Substitutions in a minibinder against an Actinomycetes hydrogenase maturation protease

Target, a hydrogenase maturation protease from Actinomycetes (possibly one domain of it): MSRTVIIGIGNDYRGDDGAGLEAARALGGLENGGDPAELVEAWTGADLAVVIDCAHAHDPPGTIRCHAGLGLPPAGHTSTHGLSLADALDLGRALGRLPRRLVVVTVEGAGFELGAPLSPAVRQALPELISRCAEVARPPACPRSGGSRRGSA

Starting minibinder, 88 residues: SRERLEKLDTIFRVHLREAARQANPENLGDYEEVRGFLLELRRQVADGEPTGEEALAQVDGFKPNKAFRKLPRDLRAALKEIYDQPEQ

The site on the target was largely helical. It combined acidic side chains (Asp35, Glu38, Asp87 and Asp90) with a nonpolar surface (Pro36, Ala37, Leu91, Ala94 and Leu95), and Arg97 lay on an adjoining loop. The binder met it with helices 1 and 4. All structures and binding effects described here were predicted by computation, and none was measured. Each round was built on and compared with the baseline, meaning the best design up to that point.

Round 1. The binder received leucine in place of Lys7 on helix 1 and alanine in place of Glu81 on helix 4. Lys7 had rested against target Ala94, and Glu81 had formed a salt bridge with target Arg97. When the binder took on both, the predicted result was a large loss of binding. The variant could not be placed reliably on the target, and the round did not separate the effects of the two substitutions.

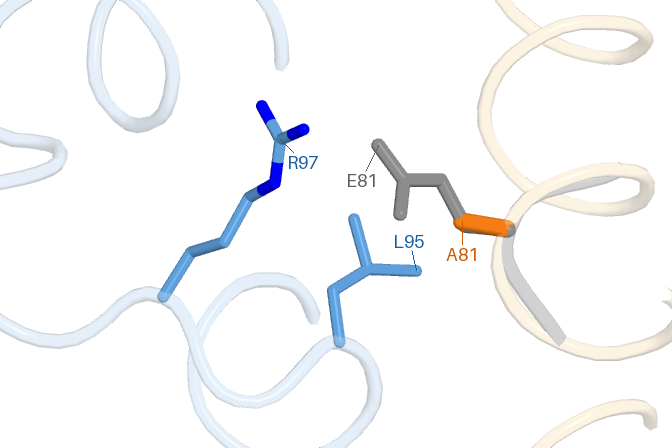
Alanine in place of binder Glu81 near target Leu95 and Arg97, with the variant laid onto the earlier pose and the old side chain gray, the new one orange and target residues blue. Throughout, dashed lines are the polar contacts of just the one model drawn; the description keeps to bonds found in a majority of the models.

Round 2. Tyrosine went in place of binder Thr10, a helix 1 residue lying against target Asp90 and Ala94. In the modelled complex, this variant bound far less favorably than the baseline. No dependable pose emerged. The aromatic ring was probably too large for a space that had held a short side chain.

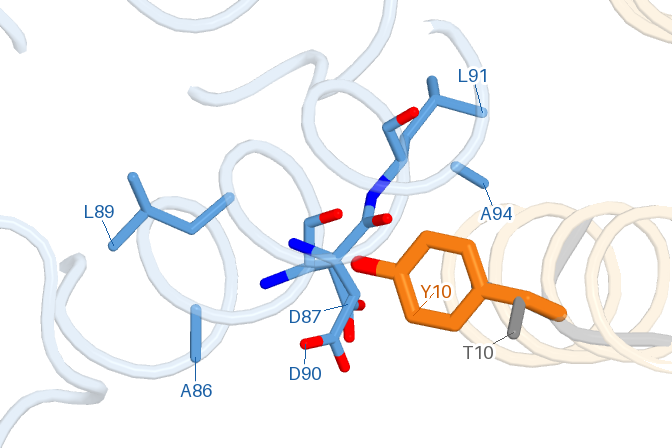
Tyrosine in place of binder Thr10, laid onto the earlier pose, among target residues including Asp87, Asp90, Leu91 and Ala94.

Round 3. Binder helix 1 received lysine in place of Arg17 and methionine in place of Arg21. Arg17 had packed against target Asp87 and formed a salt bridge with it, while Arg21 had only grazed target Gly34 and Ser84. With the pair in place, predicted binding fell sharply, and the binder's position became uncertain. Losing two guanidinium groups and one positive charge beside an acidic surface was a plausible cause, though neither substitution was tested alone.

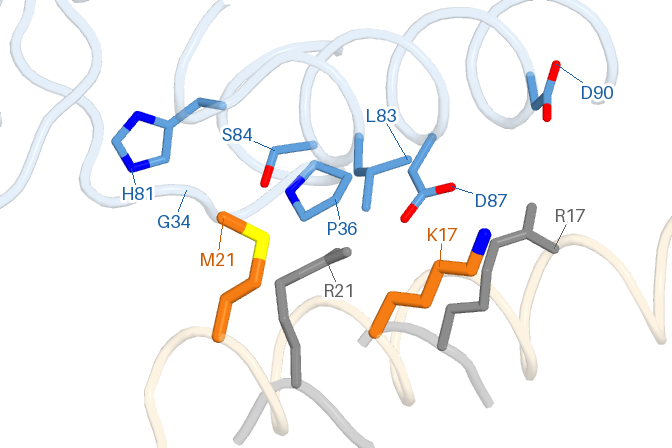
Lysine in place of binder Arg17 and methionine in place of binder Arg21, with target residues including Gly34, Ser84, Asp87 and Asp90.

Round 4. Aspartate was put in place of binder Glu81, the partner of target Arg97. When the binder took on the shorter acid, the computed result was essentially no change in binding, and the baseline was retained. Aspartate made the same salt bridge, suggesting that side-chain length mattered little here.

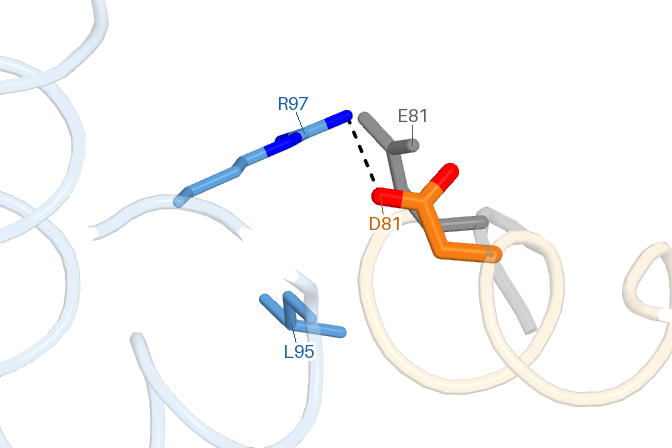
Aspartate in place of binder Glu81, with target Leu95 and Arg97.

Round 5. The binder received asparagine in place of Arg13 on helix 1 and aspartate in place of Ile82 on helix 4. Arg13 had made slight contact with target Asp90, and Ile82 had leaned on target Leu95. In the calculations, the variant bound far less favorably than the baseline. It had no trustworthy pose. A carboxylate beside leucine could have been costly, as could a more negative binder facing an acidic site, but the two substitutions' shares were unresolved.

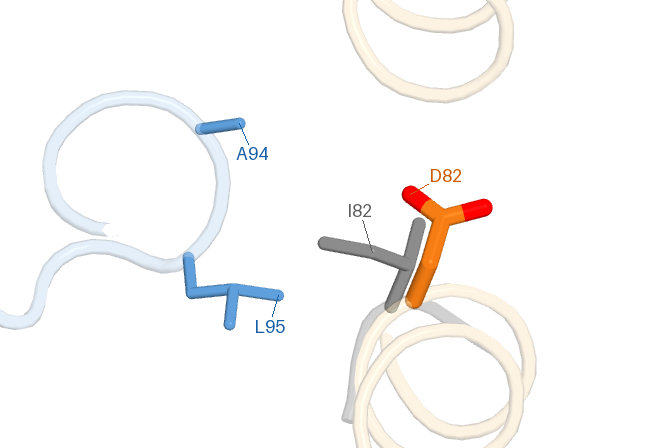
Aspartate in place of binder Ile82, with target Ala94 and Leu95.

Round 6. Valine went in place of binder Ile82, shortening by one carbon the side chain that lay against target Leu95. With valine in place, predicted binding rose greatly, and this variant became the baseline. Valine only brushed target Ala94 and Leu95, so the contacts did not explain the gain. A smaller side chain that remained nonpolar may have let the surrounding interface settle better.

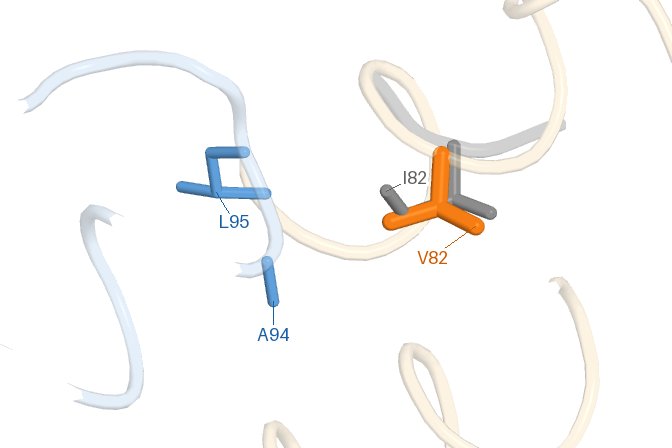
Valine in place of binder Ile82, with target Ala94 and Leu95.

Round 7. Methionine was put in place of binder Ile11, which had lightly touched target Leu91 and Leu95 from helix 1. When the binder took on methionine, the predicted result was a large loss of binding. No reliable arrangement of the complex was found. The compact, branched isoleucine may have supported the local packing in a way that a longer, flexible chain could not.

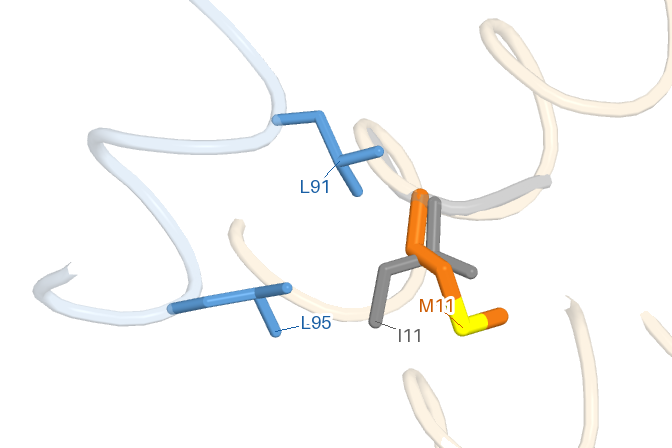
Methionine in place of binder Ile11, laid onto the earlier pose, with target Leu91 and Leu95.

Round 8. Isoleucine went in place of binder Ala78, a helix 4 residue that sat against target Leu95. In the modelled complex, the variant bound far less favorably than the baseline. Its placement was uncertain. Although isoleucine matched the nonpolar character of this patch, there was probably too little room for it.

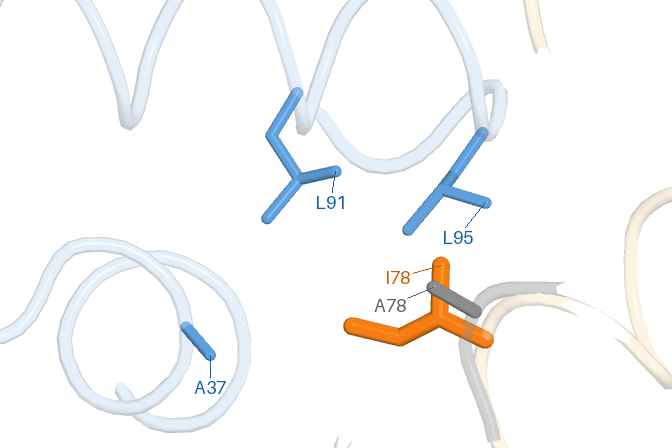
Isoleucine in place of binder Ala78, with target Ala37, Leu91 and Leu95.

Round 9. Serine was put in place of binder Ala78, again opposite target Leu95. With serine in place, computed binding rose, and Ser78 joined Val82 in the baseline. Serine kept the contact with target Leu95. Elsewhere, binder Arg21 gained a salt bridge with target Asp87, giving up a hydrogen bond to the backbone of target Gly33 and its packing against target Gly34. Position 78 appeared to need a small residue, and the gain may have come indirectly through the rearranged arginine.

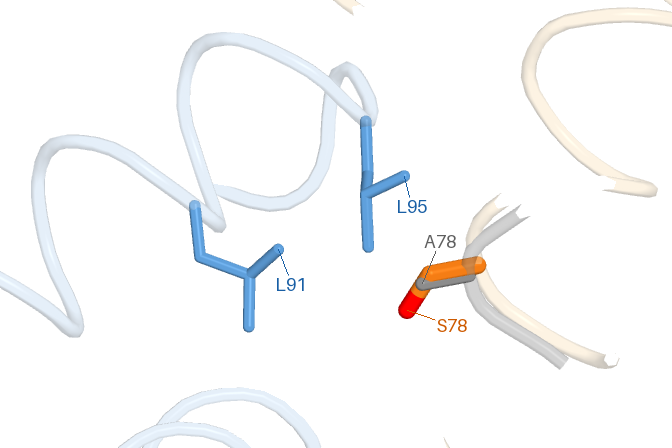
Serine in place of binder Ala78, with target Leu91 and Leu95.

Round 10. Threonine went in place of binder Lys7, which had rested on target Ala94. When the binder took on threonine, the predicted result was a large loss of binding. Threonine still touched the same alanine, so the contacts offered no clear explanation. Lysine's positive charge, reach or greater helix propensity may have mattered.

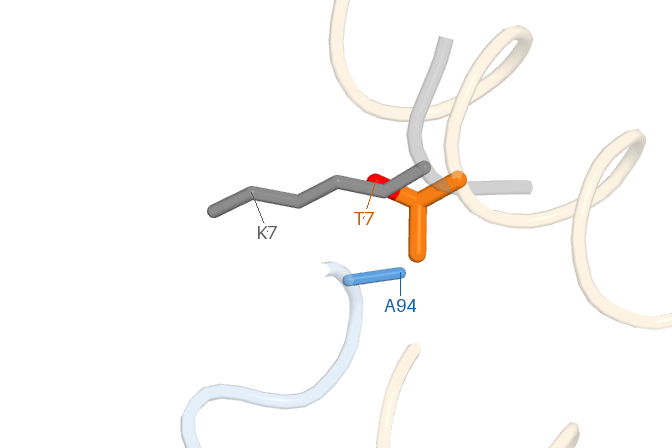
Threonine in place of binder Lys7, with target Ala94.

Round 11. Binder helix 1 received glutamate in place of Val14 and isoleucine in place of Glu18. Val14 had nestled among target Pro36, Asp87 and Leu91, while Glu18 had touched target Pro36 and sat near the like charge of target Asp35. In the calculations, the variant bound far less favorably than the baseline. The binder adopted a different pose, in which neither new residue held a consistent contact with the target. An acid in valine's largely nonpolar niche, next to target Asp87, was a likely cause, but it was not tested alone.

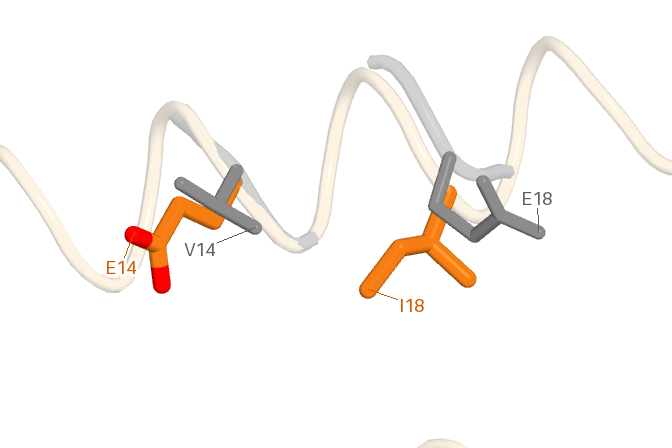
Glutamate in place of binder Val14 and isoleucine in place of binder Glu18, with the old binder laid onto the new pose and no target residue near enough to draw.

Round 12. Arginine was put in place of binder Lys7, the neighbor of target Ala94. With arginine in place, predicted binding fell. Arginine packed against that alanine and hydrogen-bonded to its backbone, and binder Arg17 gained a salt bridge with target Asp90. These added contacts did not account for the loss. The setback was milder than with threonine, suggesting that a long, positive side chain supplied only part of what lysine offered.

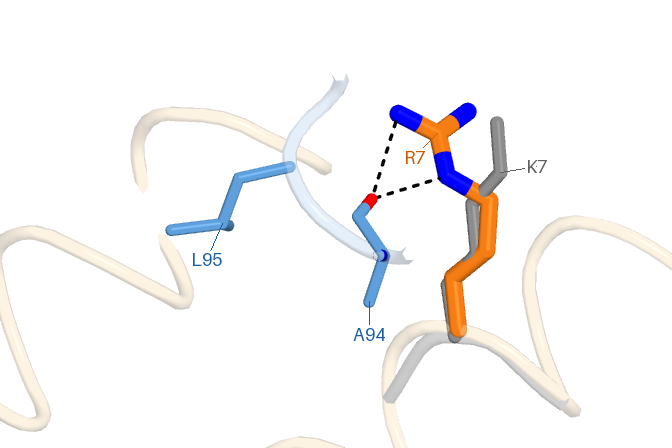
Arginine in place of binder Lys7, with target Ala94 and Leu95.

Round 13. Glutamate went in place of binder Lys70, which had formed salt bridges from helix 4 to target Asp35 and Glu38. When the binder took on this charge reversal, the computed result was a large loss of binding. No credible pose remained. Attraction to the target's acids had most likely turned into repulsion.

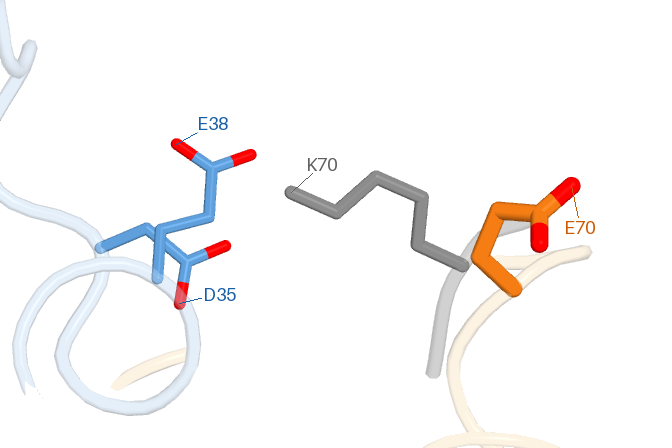
Glutamate in place of binder Lys70, with target Asp35 and Glu38.

Round 14. Tyrosine was put in place of binder Arg21, which by then lay against target Ser84 and formed a salt bridge with target Asp87. In the modelled complex, the variant bound far less favorably than the baseline. Tyrosine only skimmed target Thr80 and His81. The neutral ring could not replace the charge pairing, and a new salt bridge from binder Arg13 to target Asp90 apparently did not compensate.

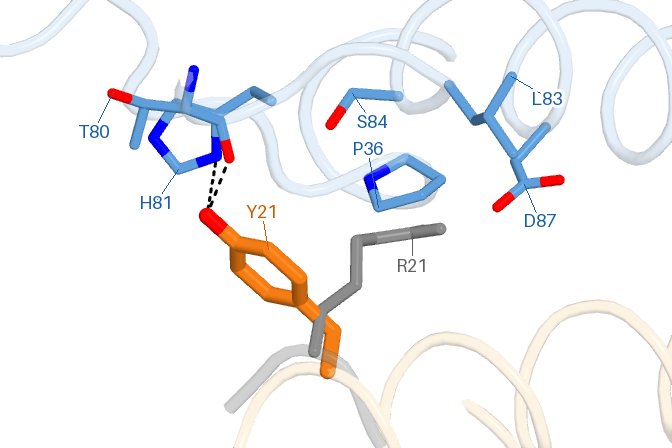
Tyrosine in place of binder Arg21, with target residues including Thr80, His81, Ser84 and Asp87.

Round 15. Binder helix 4 received histidine in place of Asp74 and alanine in place of Glu81. Asp74 had touched target Ala37 and sat near the like charge of target Asp35, while Glu81 had paired with target Arg97. With both in place, predicted binding rose, and both entered the baseline. Histidine packed against target Ala37 and Glu38 and hydrogen-bonded to the latter, while alanine traded the salt bridge for contact with target Leu95. Binder Ile11 also settled against that leucine, and binder Gln85 gained hydrogen bonds to the backbone of target Ala94 and Leu95. Removing two acids near an acidic site may have allowed a closer fit, though neither substitution could be credited alone. The tolerance of alanine here pointed toward the loss of binder Lys7 as the trouble in round 1, although the backgrounds differed.

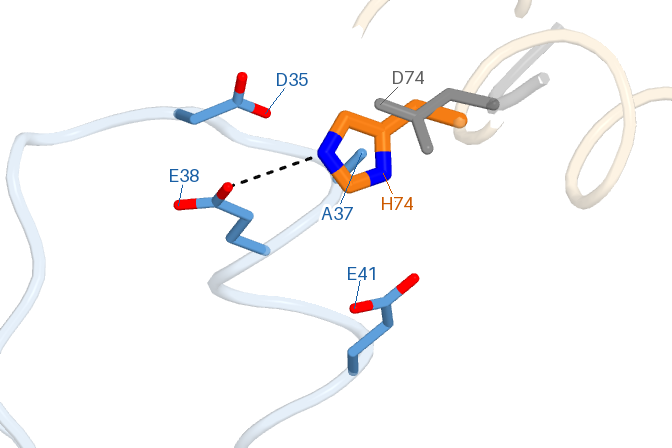
Histidine in place of binder Asp74, with target Asp35, Ala37, Glu38 and Glu41.

Round 16. Arginine went in place of binder Lys70, whose salt bridge in this baseline was to target Glu38. In the calculations, the variant bound about as favorably as the baseline, which was retained. Arginine made the same salt bridge, suggesting that positive charge mattered more here than side-chain shape.

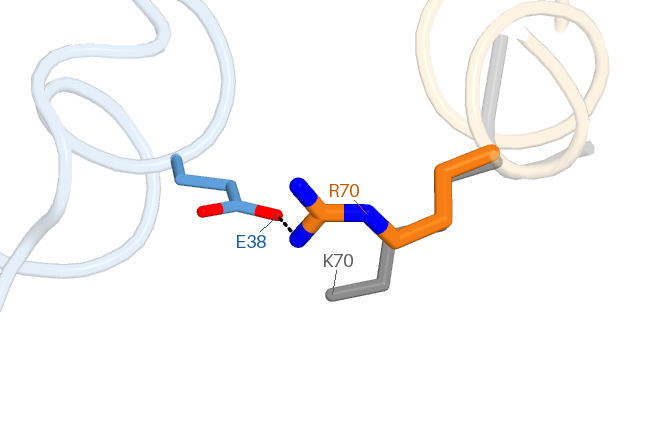
Arginine in place of binder Lys70, with target Glu38.

The best design overall came from round 15 and was predicted to bind far better than the start, with a confidently modelled interface. It carried His74, Ser78, Ala81 and Val82, all on binder helix 4.

Final sequence: SRERLEKLDTIFRVHLREAARQANPENLGDYEEVRGFLLELRRQVADGEPTGEEALAQVDGFKPNKAFRKLPRHLRASLKAVYDQPEQ

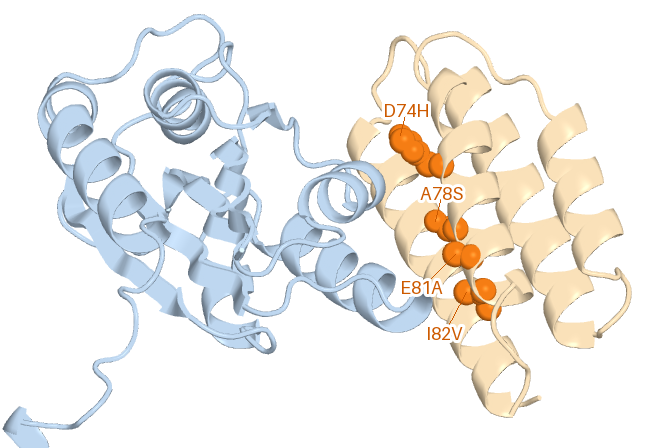
The whole final complex, with the target pale blue, the binder pale orange and the side chains that differ from the start shown as orange spheres.

For this target, the predictions favored a binder that met the acids with positive charge and the nonpolar patch with compact side chains. The binder's charged anchors were Arg17 and Arg21, both paired with target Asp87, and lysine or arginine at position 70, paired with target Glu38. Binder Thr10, Ile11 and Val14 covered the surface formed by target Pro36, Leu91, Ala94 and Leu95, and lysine was the best residue tried at binder position 7. Opposite target Leu95, the binder did best with serine at 78 and valine at 82. Histidine at 74 and alanine at 81 were favored together over the original acids, with binder Gln85 reaching the target backbone, so the salt bridge to target Arg97 appeared dispensable.

The predictions argued against bulky residues at binder positions 10 and 78, methionine at 11, tyrosine at 21 and an acid at 70. Acids at 14 and 82 also looked unfavorable, though each was tried only alongside another substitution. Extra contacts alone were a poor guide: arginine at binder position 7 added them and lowered predicted binding, whereas valine at 82 touched the target more lightly and gave the largest predicted gain.